Interviewer: The target is a DUF1697 domain-containing protein from Thermoplasmata, possibly just one domain of it.

Its sequence is: MRRGIAFIHGIGIFGYNSITKRKLLGYLESLNDDNIRIIDIYGNDNVIFEKSDDIHFATVGSKIERILSNELGREIHVTTRSMNTVKNMISKFSD

The starting minibinder, 86 residues long, is: SVELTEENLNEETIRRVVAMVEDKPLRDRGFEILDRFARRASKSSRRKALRLLGRVFASESAAGASEEEIFLQAAALDIFLDEDLQ

Predicted starting complex, target first:
């Protein structure tokens, strides 16, 4: 399985004290299967996951969007990055 | 005690907050400090914070950052990017 991070937009601002890591992990519990493993949440809104090679990183993001939009009753946007694209993202901010 | 403000926004303070993020017992507090600052700070201060974070993380990469540290760095940077997206 390959590791990635999902950046959830639109929950950290309003759900900071009312949405715990445990509650967010509870919403995402149904994603855990043979193809997806939810590992942890960094900050309030960055999900660490693993996926099989059978699905794309973007598919994991779309599934998270759907679940959270339904549970929270508002539009939630998610972007995903692999380890390699995370390293590239970080390098943009180094001088 | 660490509190990130526009007045103490410098590399030393950023390194202290990053150390909290990278220390599992203090991690949630470290992210809370960054998130609270990003919500209140001016656009220029958020850009300065982002640049300081990048500088600190570059030095950690030279020292051999772990996978966990790389994902923590990404999560920290995203706090400031989320507010800058259209």
């Amino acid at each position: 399985m390959r590791r990635g991070i999902a950046f959830i937009h639109g929950i950290g601002i309003f759900g900071y004290n009312s949405i715990t890591k445990r509650k967010l992990l509870g919403y995402l519990e149904s994603l855990n299967d043979d193809n997806i493993r939810i590992i942890d949440i960094y900050g309030n809104d960055n999900v660490i996951f693993e996926k099989s090679d059978d699905i794309h990183f973007a598919t994991v993001g779309s599934k998270i969007e759907r679940i959270l939009s339904n549970e929270l009753g508002r539009e939630i946007h998610v972007t995903t990055r692999s380890m390699n694209t995370v390293k590239n993202m970080i390098s943009k901010f180094s001088d | 005690s660490v509190e990130l403000t526009e007045e103490n926004l410098n590399e030393e303070t950023i390194r202290r907050v990053v150390a909290m993020v990278e220390d599992k017992p203090l991690r949630d507090r470290g992210f809370e400090i960054l998130d609270r600052f990003a919500r209140r700070a001016s656009k220029s201060s958020r850009r300065k914070a982002l640049r300081l974070l990048g500088r600190v993380f570059a030095s950690e990469s030279a020292a051999g950052a772990s996978e966990e540290e790389i994902f923590l760095q990404a999560a920290a940077l995203d706090i400031f990017l989320d507010e800058d997206l259209q």

Where does it sit?

Designer: Mainly with its fourth helix across the target's strands, around Ile5, Phe7 and Tyr42, and a target helix bearing Met83, Val86, Ile90 and Phe93. Nothing here is measured; all structures and binding effects come from a model.

Interviewer: The first round mutates the binder's valine 2 to leucine, isoleucine 70 to tyrosine and phenylalanine 71 to leucine. Val2 has no steady contact, Ile70 touches the target's Met83 and Lys87, and Phe71 lies among Arg3, Gly4, Ile5, Tyr42, Ile48, Met83 and Val86. How does affinity change?

Designer: It is predicted to rise, making this the incumbent. Tyr70 meets Lys87 and Ile90, Leu71 keeps the pocket's hydrophobic residues apart from Val86, and Leu2 stays away. Tyrosine may cover the target helix better, or leucine fit more easily; their effects aren't separated.

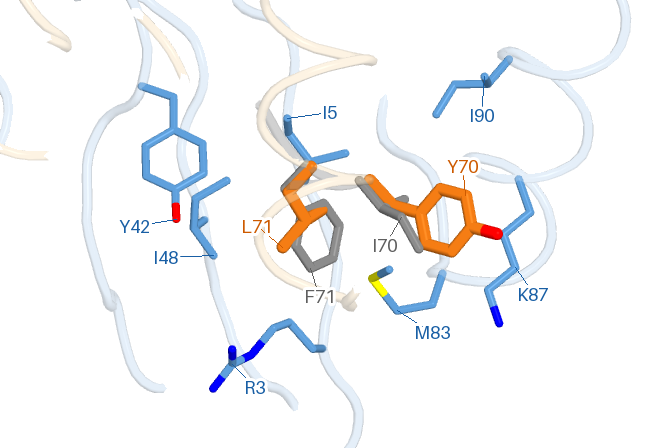
Phenylalanine 71 to leucine and isoleucine 70 to tyrosine, with old side chains gray, new ones orange, and target residues including Tyr42, Met83 and Ile90 blue. Each close-up shows one of several predicted models, with close polar atoms joined by dashes; the text goes by what most predictions agree on, which may be fewer bonds.

Interviewer: Now tyrosine 70 to arginine and leucine 71 to methionine, giving up those new side chains. Does binding rise?

Designer: No, it falls sharply in the prediction. Both keep the same partners, so contacts don't explain it. Arginine's charge beside the target's Lys87 or methionine's flexibility could be costly.

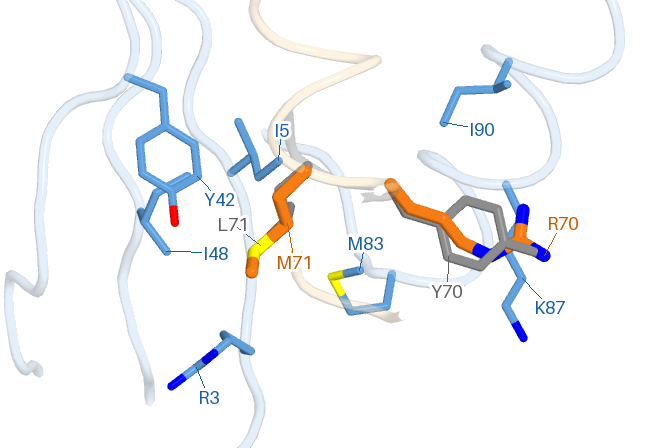
Tyrosine 70 to arginine and leucine 71 to methionine, with target Ile5, Tyr42, Met83 and Lys87.

Interviewer: Briefly, leucine 71 to valine, in that pocket, with alanine 75 to leucine, against the target's Asn46?

Designer: Predicted binding is badly impaired, and the binder finds no reliable placement. Valine may underfill the pocket, or leucine crowd Asn46.

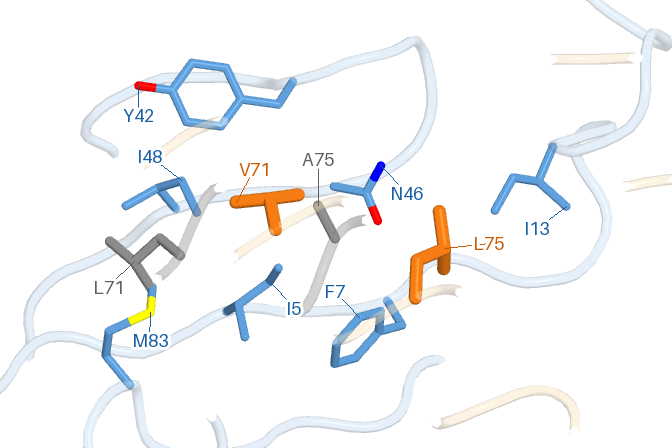
Leucine 71 to valine and alanine 75 to leucine, with target Ile5, Tyr42, Asn46 and Ile48.

Interviewer: Glu67 rests on the target's Met83, and Leu72 on Tyr42. Can I order glutamate 67 to isoleucine with leucine 72 to tyrosine without losing binding?

Designer: No, expect a large drop. The pose becomes too uncertain to read contacts. Removing an acid near the target's Arg3, its salt-bridge partner in the starting design, might contribute.

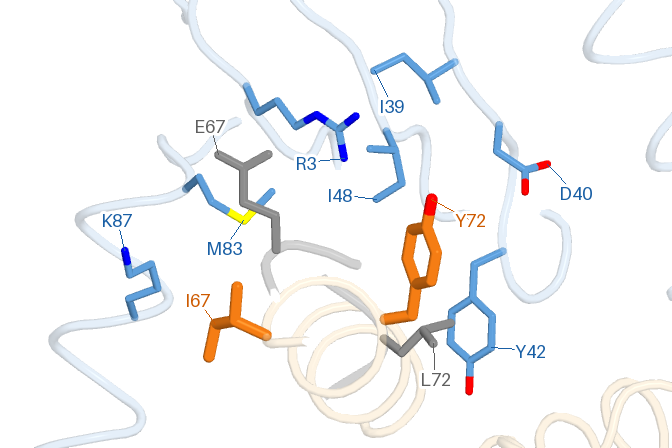
Glutamate 67 to isoleucine and leucine 72 to tyrosine, with target Arg3, Tyr42 and Met83.

Interviewer: Phe31, in the second helix, touches the target's Tyr42 and Gly43; Ala75 touches Asn46, and Asp78 touches Phe7. Is phenylalanine 31 to glutamine, alanine 75 to glutamine and aspartate 78 to valine worth pursuing?

Designer: No, it is modelled to bind far worse, without a dependable pose. Losing aromatic packing or enlarging position 75 could each hurt.

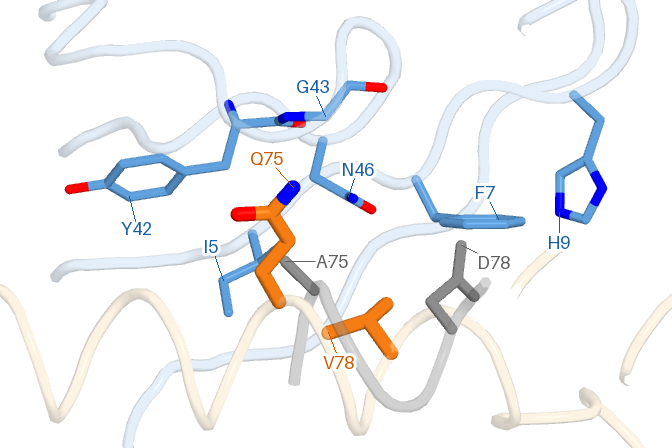
Alanine 75 to glutamine and aspartate 78 to valine, with target Phe7, Tyr42 and Asn46.

Interviewer: Asp35 contacts the target's Ile13 and Phe14, and Ala74 contacts Val86. What do aspartate 35 to tryptophan and alanine 74 to tryptophan do to affinity?

Designer: They probably lower it. Trp35 meets Phe14 and Asn44, while Trp74 reaches Ile5, Val86, Met89 and Ile90. But the binder's Leu71 loses Arg3 and its Gln73 loses Ile90, suggesting that bulk unseats the helix.

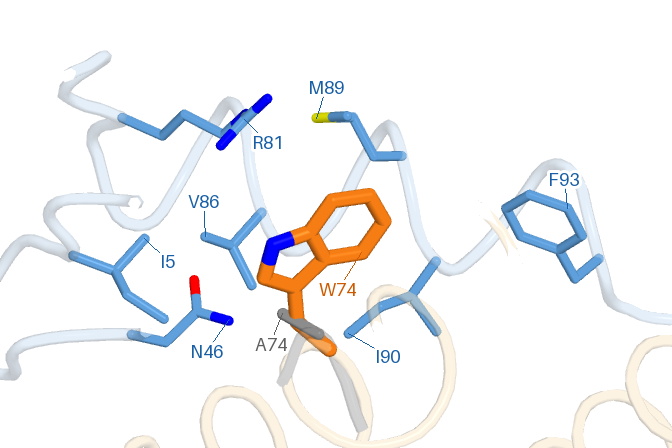
Alanine 74 to tryptophan, with target Ile5, Val86, Met89 and Ile90.

Interviewer: Does binding rise with phenylalanine 31 to tyrosine, by the target's Tyr42 and Gly43, and alanine 75 to glycine, by Asn46?

Designer: No, the prediction falls steeply. Tyr31 keeps those partners, but Gly75 only grazes Phe7 and Asn46. Glycine may cost packing and helix stability, though the added hydroxyl could also matter.

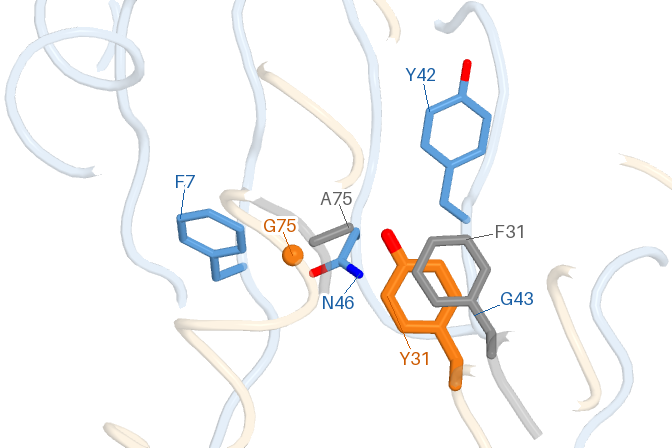
Phenylalanine 31 to tyrosine and alanine 75 to glycine, with target Phe7, Tyr42, Gly43 and Asn46.

Interviewer: Gly54, in the third helix, skims the target's Phe93 and Ser94, and Glu67 touches Met83. In short, glycine 54 to leucine with glutamate 67 to leucine?

Designer: Computed binding suffers heavily, and no trustworthy pose emerges. Again a hydrophobic residue replaces Glu67, though crowding at 54 is also plausible.

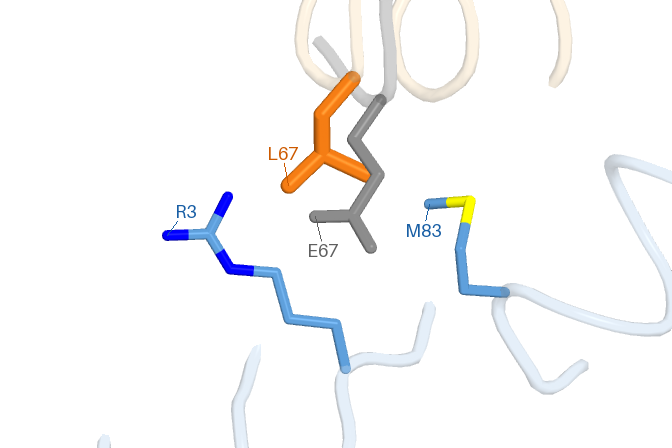
Glutamate 67 to leucine, with target Arg3 and Met83.

Interviewer: Arg39 brushes the target's Gly12, Ile13 and Phe14, Ala58 touches Ser94, and Leu72 touches Tyr42. Can I safely order arginine 39 to lysine, alanine 58 to threonine and leucine 72 to tyrosine?

Designer: No, binding is expected to drop. Lys39 hydrogen-bonds to Gly12's backbone, Thr58 adds Phe93, and Tyr72 stays on Tyr42. Yet the binder's Gln73 and Leu77 lose Ile90, and its Leu81 loses Phe93, which may outweigh those gains.

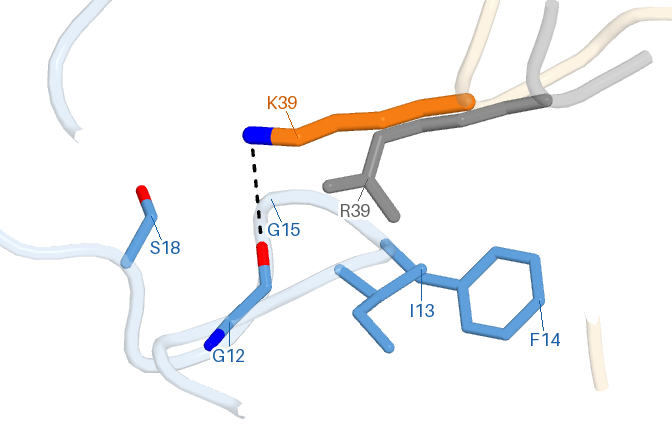
Arginine 39 to lysine, with target Gly12, Ile13 and Phe14.

Interviewer: Leu50 lies against the target's Phe93, and Ser61 grazes Ile90. Is leucine 50 to alanine with serine 61 to alanine worthwhile?

Designer: Not for binding, which is predicted to be about unchanged. The alanines only brush those partners. The binder's Ala58 picks up Phe93 and its Tyr70 picks up Val86, perhaps offsetting contacts lost by Leu77 and Leu81. The incumbent stays.

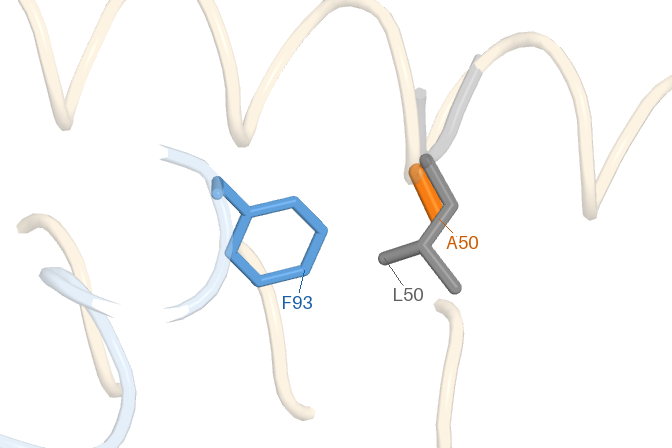
Leucine 50 to alanine, with target Phe93.

Interviewer: Leu50 and, lightly, Gly54 meet the target's Phe93, while Asp84 skims His9 and Gly10. How do leucine 50 to valine, glycine 54 to alanine and aspartate 84 to isoleucine affect affinity?

Designer: They probably reduce it. Val50 and Ala54 both contact Phe93, and Ile84 has no steady partner. The binder's Leu77 loses Phe93 and its Ala58 loses Ser94, so filling position 54 may displace useful packing.

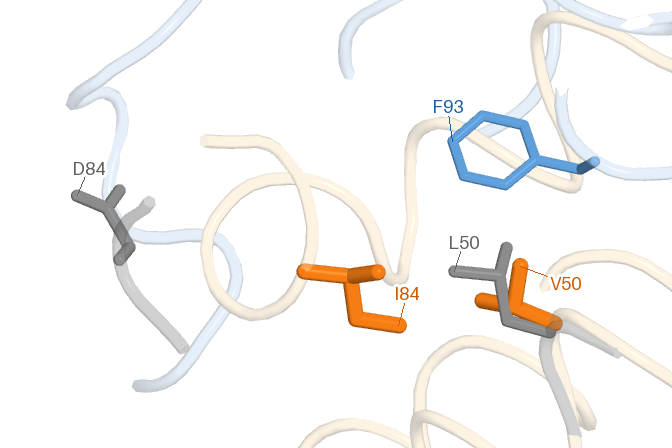
Aspartate 84 to isoleucine and leucine 50 to valine, with target Phe93 and the old binder laid onto the new pose.

Interviewer: Glu6 has no steady contact, and Asp78 rests on the target's Phe7. Does binding rise after glutamate 6 to aspartate and aspartate 78 to asparagine?

Designer: Yes, it is predicted to, and this becomes the incumbent. Asn78 keeps Phe7 and hydrogen-bonds to the target's Asn46. A neutral amide may suit a spot near an aromatic ring and the target's acidic Asp45. Asp6 stays off the interface, making 78 the likelier cause, though it isn't isolated.

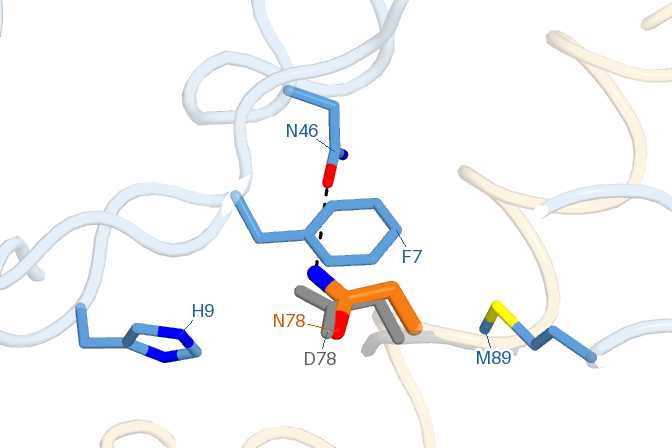
Aspartate 78 to asparagine, with target Phe7, His9 and Asn46.

Interviewer: Quickly, isoleucine 14 to valine, serine 61 to alanine and leucine 72 to alanine? Only Leu72 steadily touches the target, at Tyr42.

Designer: Essentially no predicted effect, so the incumbent holds. Ala72 still reaches Tyr42, and the binder's Arg27 hydrogen-bonds to it, perhaps compensating for the smaller side chain.

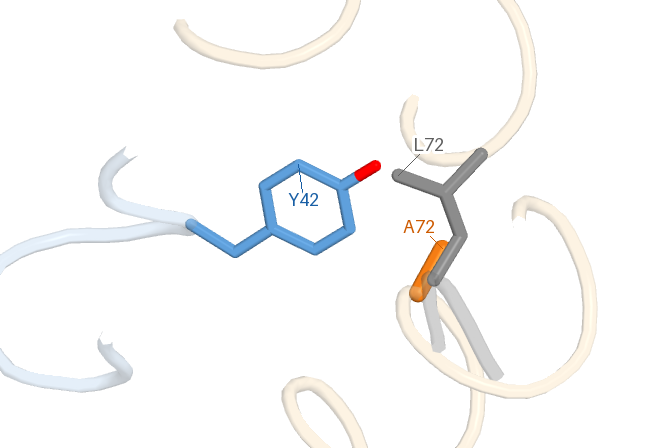
Leucine 72 to alanine, with target Tyr42.

Interviewer: Ala58 touches the target's Ser94, Leu77 covers Ile90 and Phe93, and Asn78 meets Phe7 and Asn46. Would binding survive alanine 58 to glutamate, leucine 77 to arginine and asparagine 78 to serine?

Designer: A large loss is expected. Ser78 preserves the hydrogen bond, but Glu58 only grazes Ser94 and Arg77 loses Ile90. The binder's Leu50 and Leu81 also leave Phe93. Charge probably suits this hydrophobic patch poorly.

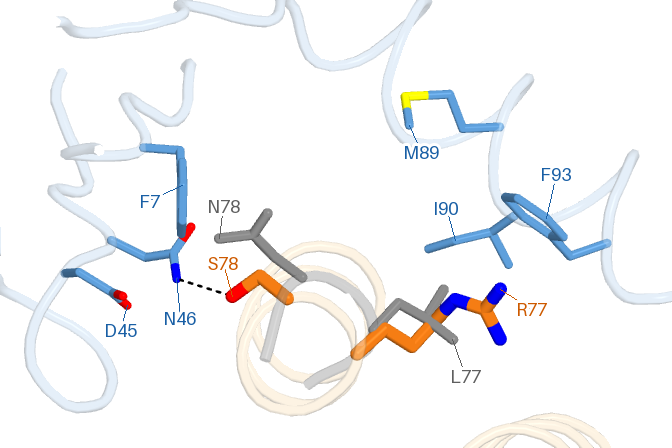
Asparagine 78 to serine and leucine 77 to arginine, with target Phe7, Asn46, Ile90 and Phe93.

Interviewer: Asp35 now lacks a steady contact, Gly54 skims the target's Phe93 and Ser94, and Asn78 bonds to Asn46. Should I pursue aspartate 35 to arginine, glycine 54 to methionine and asparagine 78 to tyrosine?

Designer: No, it binds far worse in the model. Arg35 hydrogen-bonds to Gly43's backbone, Tyr78 to His9 and Ile8's backbone, and Met54 contacts Phe93. But the Asn46 bond goes, and the binder's Leu50, Leu77 and Leu81 all lose packing. Larger side chains may prop the surfaces apart.

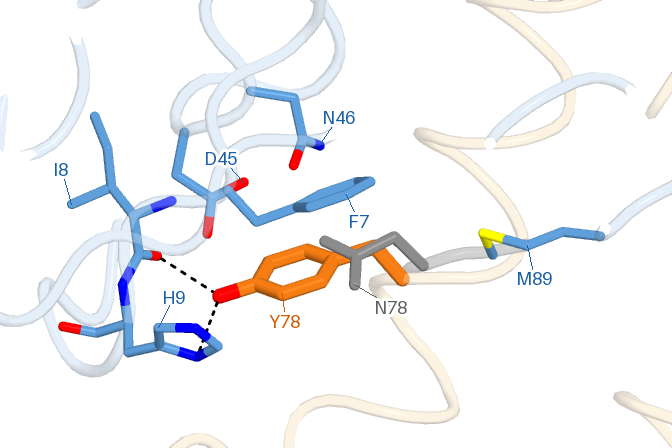
Asparagine 78 to tyrosine, with target Phe7, Ile8, His9 and Asn46.

Interviewer: Gln73 touches the target's Ile90, and Ala74 touches Val86. How do glutamine 73 to methionine and alanine 74 to valine change affinity?

Designer: They probably lower it. Met73 keeps Ile90 and Val74 gains it, while the binder's Leu77 loses it. As with tryptophan, extra bulk at 74 may disturb neighbouring packing.

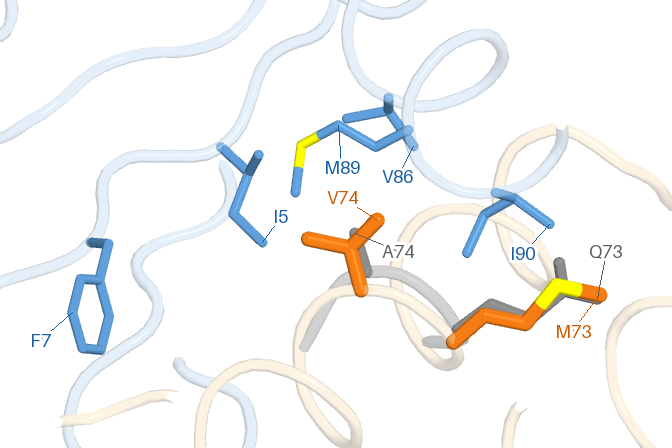
Alanine 74 to valine and glutamine 73 to methionine, with target Val86, Met89 and Ile90.

Interviewer: Which design comes out best?

Designer: The round twelve incumbent, carrying Leu2, Asp6, Tyr70, Leu71 and Asn78. It is predicted to bind far better than the start, with a confidently modelled interface.

Its sequence is: SLELTDENLNEETIRRVVAMVEDKPLRDRGFEILDRFARRASKSSRRKALRLLGRVFASESAAGASEEEYLLQAAALNIFLDEDLQ

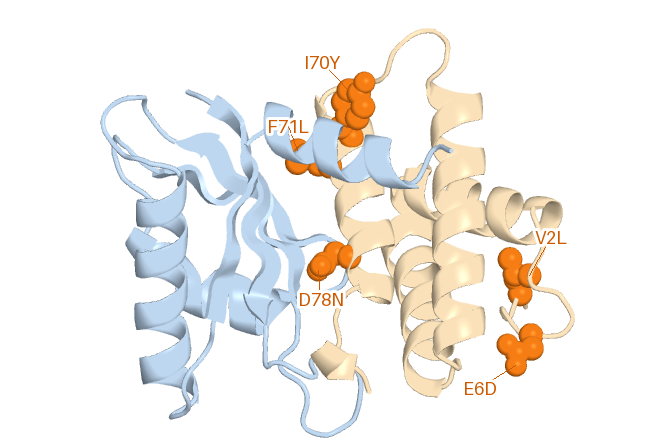
The final complex, target pale blue and binder pale orange, with side chains that differ from the start as orange spheres.

Interviewer: What does this target want from a binder?

Designer: The predictions favor a closely seated fourth helix. That means leucine at 71 among the target's Ile5, Tyr42, Ile48 and Met83, tyrosine at 70 over Lys87 and Ile90, and leucine at 77 on Ile90 and Phe93. They favor alanines at 74 and 75, a neutral amide at 78 for Asn46, and keeping the binder's Phe31, Gly54 and Glu67. Positions 50 and 72 tolerate alanine.

They disfavor bulk at 54, 74 and 75, glycine at 75, arginine at 70 or 77, and hydrophobic replacements at 67. These mutations all come in combinations, so each preference is an inference. Repeatedly, new contacts accompany weaker predicted binding when existing packing on the target's Ile90 and Phe93 is lost.